# Designing a minibinder for an FeS assembly protein

The target was an FeS assembly protein from Entomoplasmataceae.

Target sequence: MIDINDDILLRKILMKHFTEPENSGLKNIANAIIKDAKSQTCADEMKIEILVENNIFKEINFEGTACAVATSSADIFFNLIKNKSLEDTKKIIYQYQNFLNTGDLSEIDLLEDLVVFKNINKQKNRILCANLAIEAINEIIE

Starting binder sequence: NQAEDNAEFGAEIPPEAPEIARQYLEFRRRGGPDARRAVERLERFFRQAYGMSPEEIERLARQ

A model of the two together, with the target as the first chain:
């Protein structure tokens, strides 16, 4: 697993998902939900394309102009929740948002690569960036 | 840095930044739509986080 004490490794993983996001590029999938996510406090914005079938996230794609934290958080989060149920995604969202706000590592296995953001709680403005895509998905679950 | 940046790195240039700058040069040489998007992201990142121009990113890559 990722060594959470290797800050250089964590930043390298973050930057890889920023420069070469795996889920970048809208595919114009029929029957997909389109969410526009825009931060009220910064210039970050995304358009997210989400295909849900039988309460499972089947495809998630995005594009937009967002900072390194917002882009990489979205890409890693979408990798994690693909092929997960809405119910399981609720658990992931809860733990990730708690992790972002407090640095709590008690559920680190559930978060997988999202642990690259372990130090984000030290910069409150970065929490909003990391949460941008998460809030958009949460709106679909509700 | 004073840029409205959302990058985790803050004002300090991290030790991996020259490696990231070298990747920027590789994306510029490669071309194509994905590489152009990576170039745009990296130029925005370095400008917002550290106030760097493309020329300054190139100099960082040589370190």
């Amino acid at each position: 697993m990722i060594d959470i004490n290797d800050d250089i490794l964590l930043r390298k993983i973050l930057m890889k998902h920023f420069t070469e996001p795996e889920n970048s590029g809208l595919k114009n999938i029929a029957n997909a939900i389109i969410k526009d996510a825009k931060s009220q406090t910064c210039a970050d914005e995304m358009k997210i394309e989400i295909l849900v079938e039988n309460n499972i996230f089947k495809e998630i794609n995005f594009e937009g102009t967002a900072c390194a934290v917002a882009t990489s958080s979205a890409d890693i989060f979408f990798n994690l929740i693909k092929n997960k149920s809405l119910e399981d995604t609720k658990k992931i969202i809860y733990q990730y948002q708690n992790f972002l706000n407090t640095g709590d590592l008690s559920e680190i296995d559930l978060l997988e690569d999202l642990v690259v953001f372990k130090n984000i709680n030290k910069q409150k403005n970065r929490i909003l960036c990391a949460n941008l895509a998460i809030e958009a998905i949460n709106e679909i679950i509700e | 840095n004073q840029a409205e940046d959302n990058a985790e790195f803050g004002a300090e240039i991290p030790p991996e930044a020259p490696e990231i700058a070298r990747q920027y040069l590789e994306f510029r040489r490669r071309g194509g739509p994905d590489a152009r998007r990576a170039v745009e992201r990296l130029e925005r990142f370095f400008r917002q986080a550290y106030g760097m121009s493309p020329e300054e990113i190139e100099r960082l890559a040589r370190q």

All structures and outcomes were computed, and none was measured by experiment.

## 1. R30->K + R41->I

In the starting binder, the first baseline, R30 on helix 1 formed a salt bridge with target E20. R41 on helix 2 lay against target F18, T19 and P21, hydrogen-bonding to the T19 backbone and S24. The predicted outcome for target engagement was a large loss. The candidate could not be placed reliably. Lysine kept its charge, but isoleucine could not reproduce arginine's hydrogen bonds, making R41->I the likelier cause.

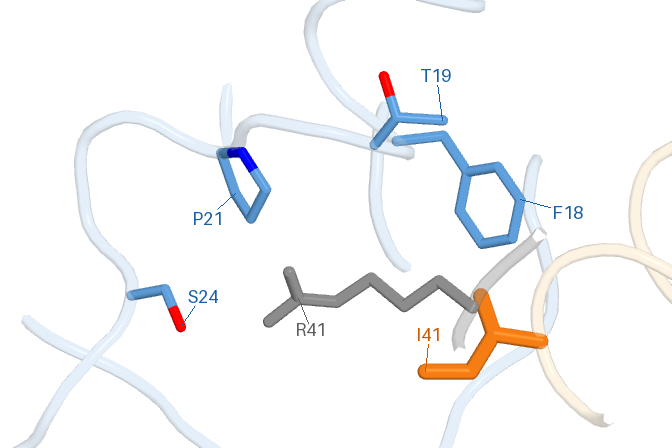
R41->I beside target F18, T19, P21 and S24, with the old side chain gray, the new one orange and target residues blue. Only one of the repeated predictions is pictured each time, with dashes for its possible hydrogen bonds; a bond that most other predictions lack is treated as absent in the text.

## 2. R44->Y + A49->N

Neither helix 2 residue had a consistent target contact. With these replacements in place, the binder was predicted to outperform the baseline, and both were kept. It shifted position: Y44 rested on target T65 and A66, N49 grazed target R126, and binder R37 gained a salt bridge with target E63. The aromatic ring may have extended the contact surface.

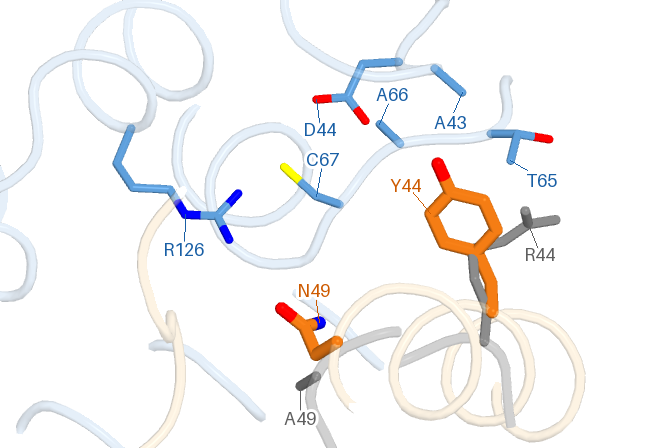
R44->Y + A49->N near target T65, A66 and R126.

## 3. E8->S + E12->M + R30->N

On helix 1, E8 brushed target N125, E12 had no lasting contact, and R30 paired with target E20. Carrying these replacements, the binder was greatly impaired in predicted binding relative to the baseline. It moved, with S8 and M12 just reaching target Q123 and R11, respectively. N30 held no contact, and the lost charge pair probably contributed.

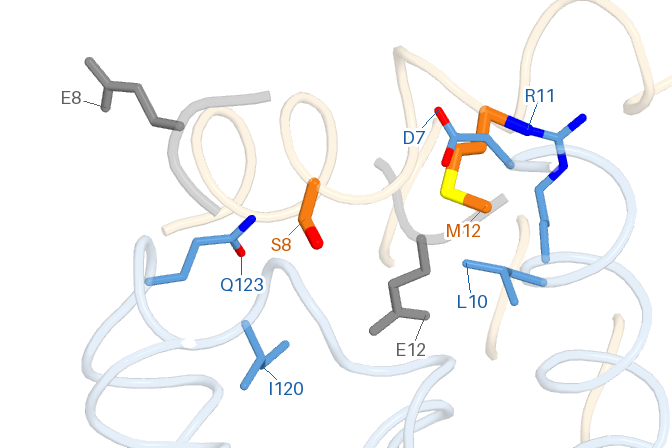
E12->M + E8->S near target R11 and Q123, with the old binder superimposed on the new pose.

## 4. F9->L + E19->L + F45->V

F9 leaned on target R126, E19 skimmed target K12, and F45 on helix 2 sat against target F18 and A68. Under these replacements, the modelled interface became much weaker, with no dependable arrangement. Smaller aliphatic side chains may have failed to fill the space left by the rings.

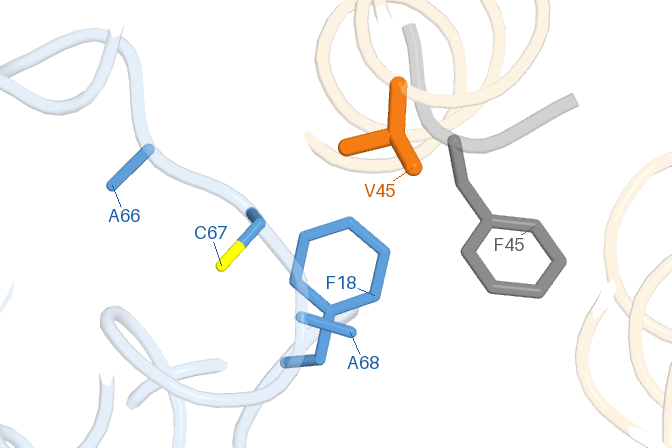
F45->V beside target F18, A66, C67 and A68.

## 5. E8->T + F9->Y + R30->H

E8 lightly touched target N125, F9 rested on target R126, and R30 bridged to target E20. The computed outcome for engagement was a large loss, and the binder's placement was uncertain. Histidine, usually uncharged, was probably a poor partner for glutamate, although the other replacements could also have mattered.

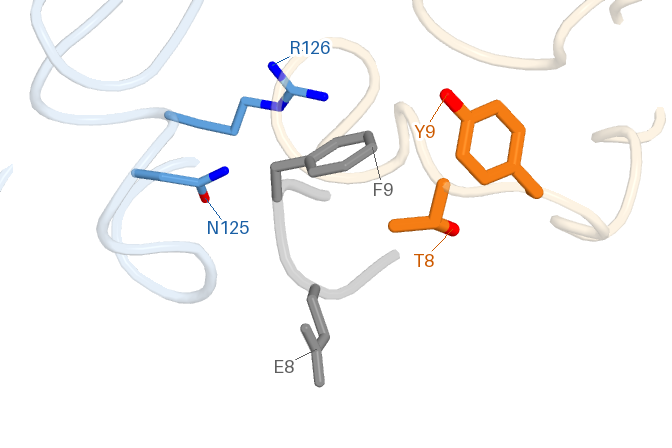
F9->Y + E8->T near target N125 and R126, with the candidate superimposed on the earlier pose.

## 6. P14->Y + R41->G

P14 had no regular target partner, while R41 contacted target F18 and P21 and hydrogen-bonded to target T19 and S24. With this pair in place, the binder was predicted to fall far short of the baseline. No credible complex emerged. Glycine removed the arginine side chain and may also have loosened helix 2.

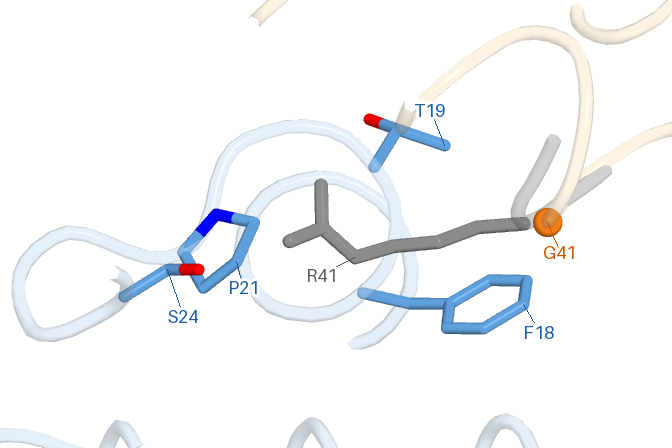
R41->G beside target F18, T19, P21 and S24.

## 7. I20->M + F27->Y

On helix 1, I20 contacted target M15, and F27 lay across target T19 and E20. Carrying these replacements, the binder was impaired in predicted binding. M20 still met target M15. Y27 touched and hydrogen-bonded to target E20 but left T19, and binder R30 lost its salt bridge. The hydroxyl may have competed with arginine for the same carboxylate.

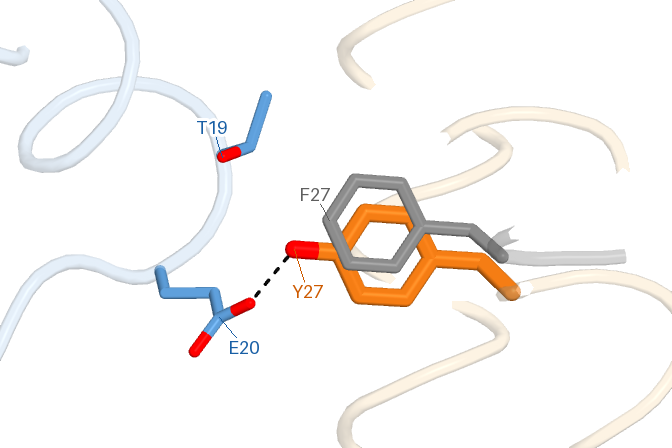
F27->Y beside target T19 and E20.

## 8. Q2->P + P15->S + E16->D

On helix 1, Q2 and P15 lacked stable target contacts, and E16 formed a salt bridge with target R11. Under these replacements, the predicted interface became stronger, and the candidate became the baseline. The binder shifted, and D16 kept the bridge while also resting against target R11. Neither P2 nor S15 engaged the target. The shorter acid may have fitted more snugly, and proline generally suits a helix's start better than its middle.

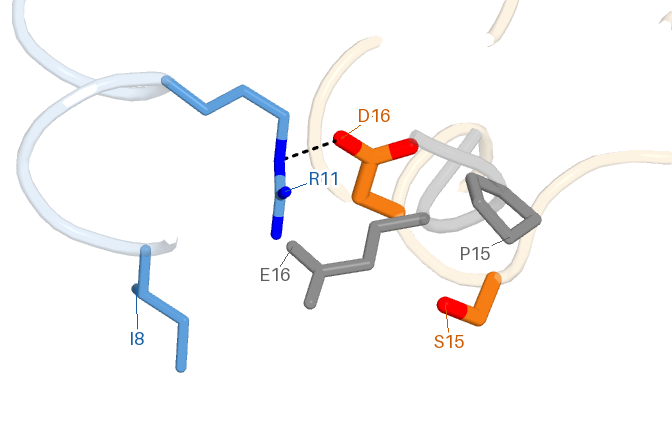
E16->D + P15->S near target I8 and R11.

## 9. I13->F + P14->R

Neither helix 1 residue consistently touched the target. The predicted outcome for engagement was an improvement, and both replacements were carried forward. F13 settled against target R11, L14 and M15, while R14 found no partner. Binder D5 and N6 gained hydrogen bonds to target N125 and R126, respectively, and Y44 eased off target A66. The ring plausibly covered nonpolar surface on the target helix, though removing proline could also have helped.

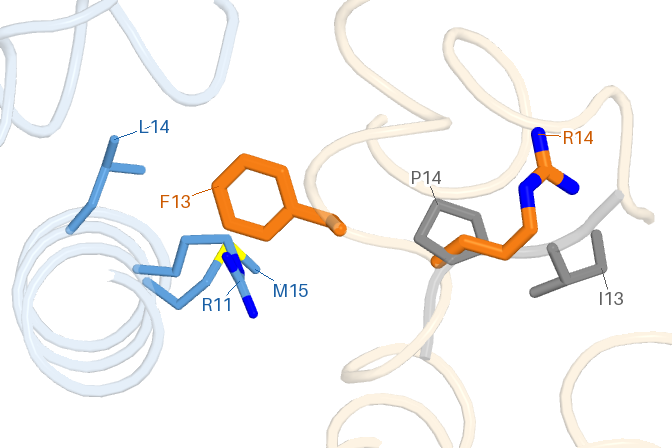
I13->F + P14->R near target R11, L14 and M15, with the old binder superimposed on the new pose.

## 10. E12->R + Y44->F + F45->I

E12 made a backbone hydrogen bond to target R11, Y44 skirted target D44, A66 and C67, and F45 nestled against target M15, F18 and A68. With these replacements, the binder greatly underperformed the baseline in prediction, and its position was unresolved. Losing the F45 ring or bringing positive charge near target R11 could have been responsible.

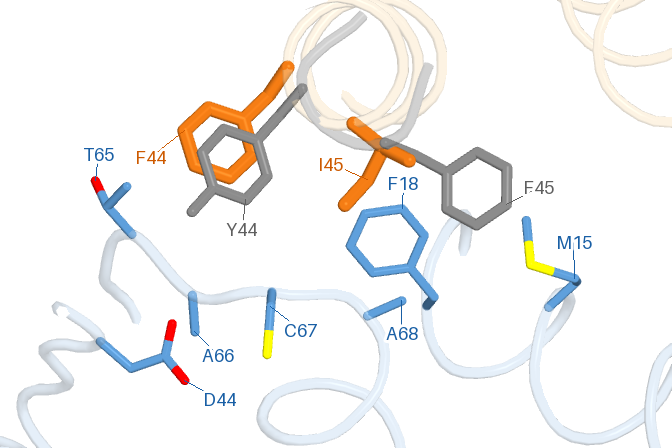
F45->I + Y44->F near target M15, F18, A66 and A68.

## 11. R41->L + Y44->F

R41 engaged target F18, T19, P21 and S24, whereas Y44 only grazed target D44, A66 and C67. Carrying this pair, the binder was severely impaired in computed binding and lacked a trustworthy placement. Leucine offered nonpolar bulk, which probably could not substitute for arginine's reach and hydrogen bonds.

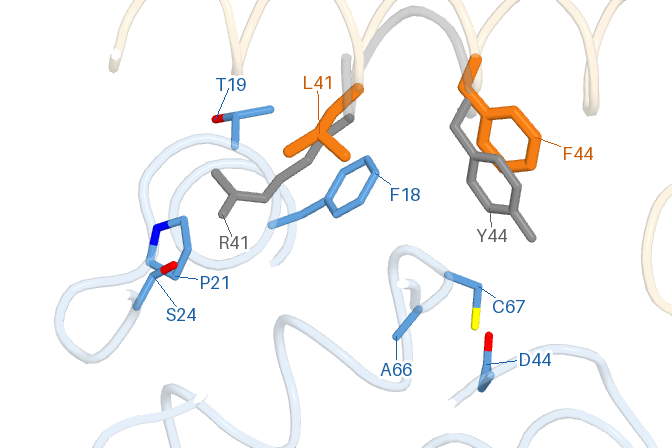
R41->L + Y44->F near target F18, T19, S24 and A66.

## 12. E19->F + R41->M

E19 scarcely reached target K12, and R41 lay against target F18, T19 and P21, hydrogen-bonding to T19 and S24. Under these replacements, the modelled interface became far weaker, with no convincing geometry. Methionine was long and flexible but lacked a donor group, again suggesting that arginine's polar tip mattered.

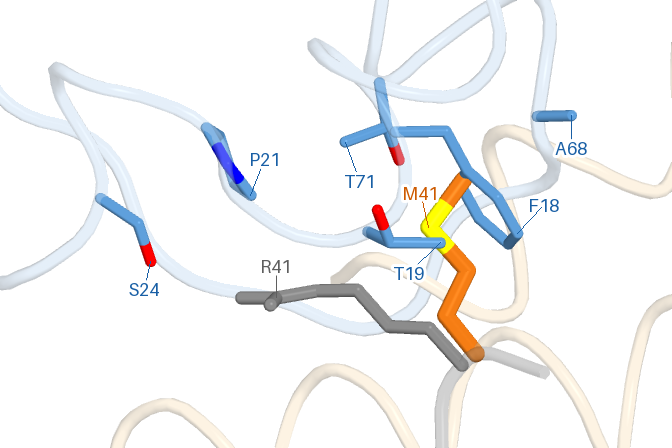
R41->M near target F18, T19, P21 and S24, with the candidate superimposed on the earlier pose.

## 13. N6->F + R30->S + L42->F

N6 hydrogen-bonded to target R126, R30 paired with target E20, and L42 touched target T19. The predicted outcome for engagement was a large loss. F6 and F42 lay against the same partners, but the hydrogen bond and salt bridge disappeared, as did binder A38's contact with target T19. These losses apparently outweighed new contacts from binder P2 and D5 around target Q123 and N125.

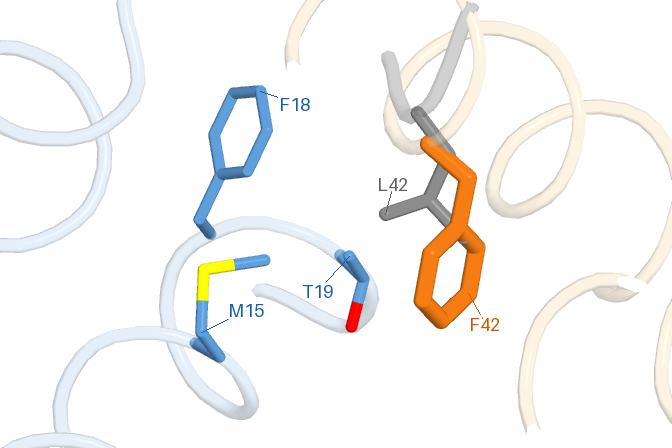
L42->F beside target M15, F18 and T19.

## 14. N6->G + F27->N

N6 shared a hydrogen bond with target R126, and F27 covered target T19 and E20. With these replacements in place, the binder was expected to underperform the baseline. G6 hardly met target R126, N27 held no contact, and binder A38 parted from target T19. The smaller residues probably left too much surface uncovered.

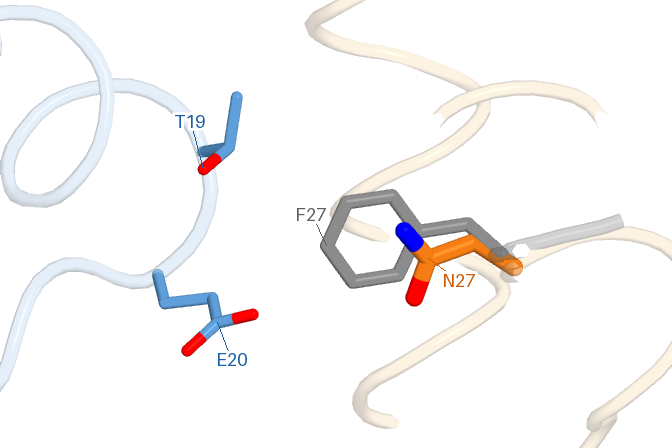
F27->N beside target T19 and E20.

## 15. E8->L + G10->A + Q23->E

On helix 1, E8 brushed target Q123, while G10 and Q23 made no sustained target contact. Carrying these replacements, the binder was improved in predicted binding and became the baseline. L8 rested on target Q123. Binder P2 met target N125, and D5 gained contact with target Q123 and a hydrogen bond to the target K124 backbone. A10 and E23 stayed out of contact. Leucine may have suited the glutamine's hydrocarbon stem, and alanine may have steadied the helix, but their effects were not separated.

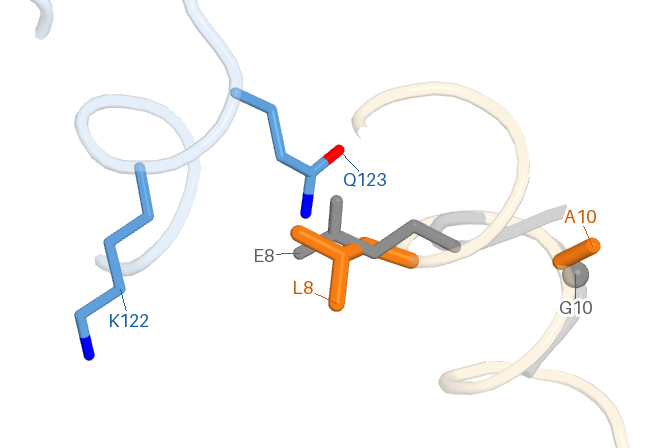
E8->L + G10->A near target K122 and Q123.

## 16. F27->R + A38->Y + N49->Y

F27 contacted target T19 and E20, A38 abutted target T19, and N49 hydrogen-bonded to target R126. Under these replacements, the computed interface became weaker. R27 paired with target E20 in place of binder R30, Y38 lay on target T19 and E20, and Y49 traded the hydrogen bond for contact with target A68. Binder F45 left target F18, and D5 lost its bond to target K124. The added bulk may have disturbed the existing fit.

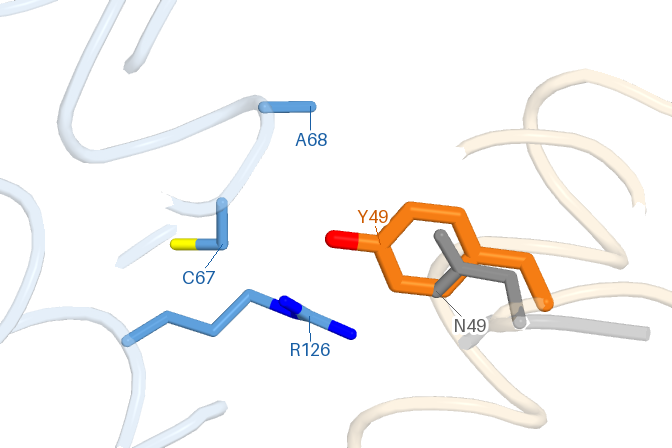
N49->Y near target C67, A68 and R126.

## 17. F9->M + D16->E

F9 lay against target V69 and R126, and D16 touched and paired with target R11. The predicted outcome for engagement was a loss. M9 retained only target R126, while E16 kept the salt bridge and also reached target I8. Binder P2 left target N125, and D5 lost its bond to target K124. Flexible methionine may have supported this end of helix 1 less well than the ring.

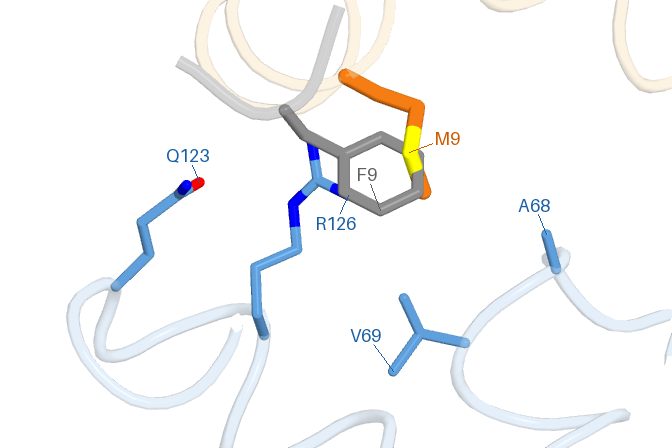
F9->M near target A68, V69, Q123 and R126.

## 18. N6->Y + I20->F

N6 made glancing contact with target R126, and I20 rested on target M15. With this pair in place, the binder was predicted to underperform the baseline. Y6 lay against target R126 and F20 still met target M15, so the contacts did not explain the decline.

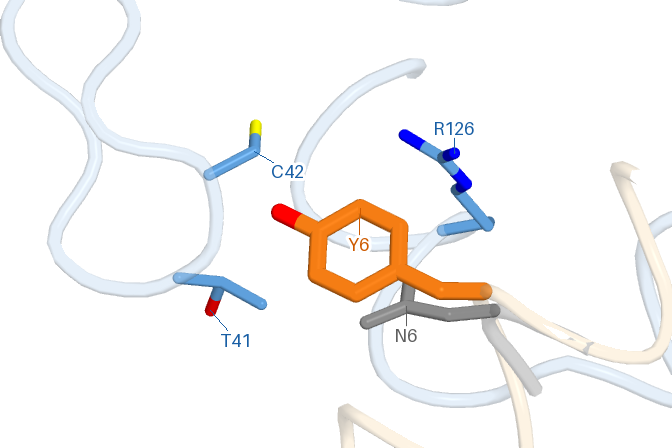
N6->Y near target T41, C42 and R126.

## The resulting design

Candidate 15 was the best overall, with far better predicted binding than the start. It combined the replacements of candidates 2, 8, 9 and 15.

Final binder sequence: NPAEDNALFAAEFRSDAPEIAREYLEFRRRGGPDARRAVERLEYFFRQNYGMSPEEIERLARQ

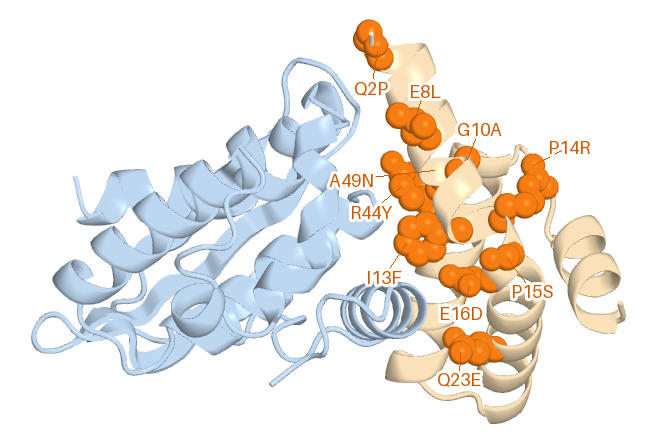
The final complex, with the target pale blue, the binder pale orange and side chains differing from the start as orange spheres.

## What the target wanted from a binder

The predictions favored arginine at binder position 41, hydrogen-bonding to target T19 and S24, and at position 30, pairing with target E20. Every candidate that replaced either fared far worse, although each carried other replacements too. The best design also set acidic D16 and E19 opposite target R11 and K12.

Phenylalanine was favored at binder position 9 against target V69 and R126, at 13 against target R11, L14 and M15, at 27 against target T19 and E20, and at 45 against target M15, F18 and A68. Binder I20 covered target M15, and A38 and L42 met target T19. Binder P2, D5, L8, E12 and N49 engaged the target stretch from Q123 to R126, while Y44 reached target T65.

The predictions disfavored candidates that exchanged binder F9, F27 or F45, put aromatic bulk at positions 6, 20, 38, 42 or 49, or introduced a rival for target E20 at position 27. Because replacements came in groups, these preferences were inferred. The predicted gains came from preserving the established contacts while adding nonpolar surface at underused positions and removing proline or glycine from within helix 1.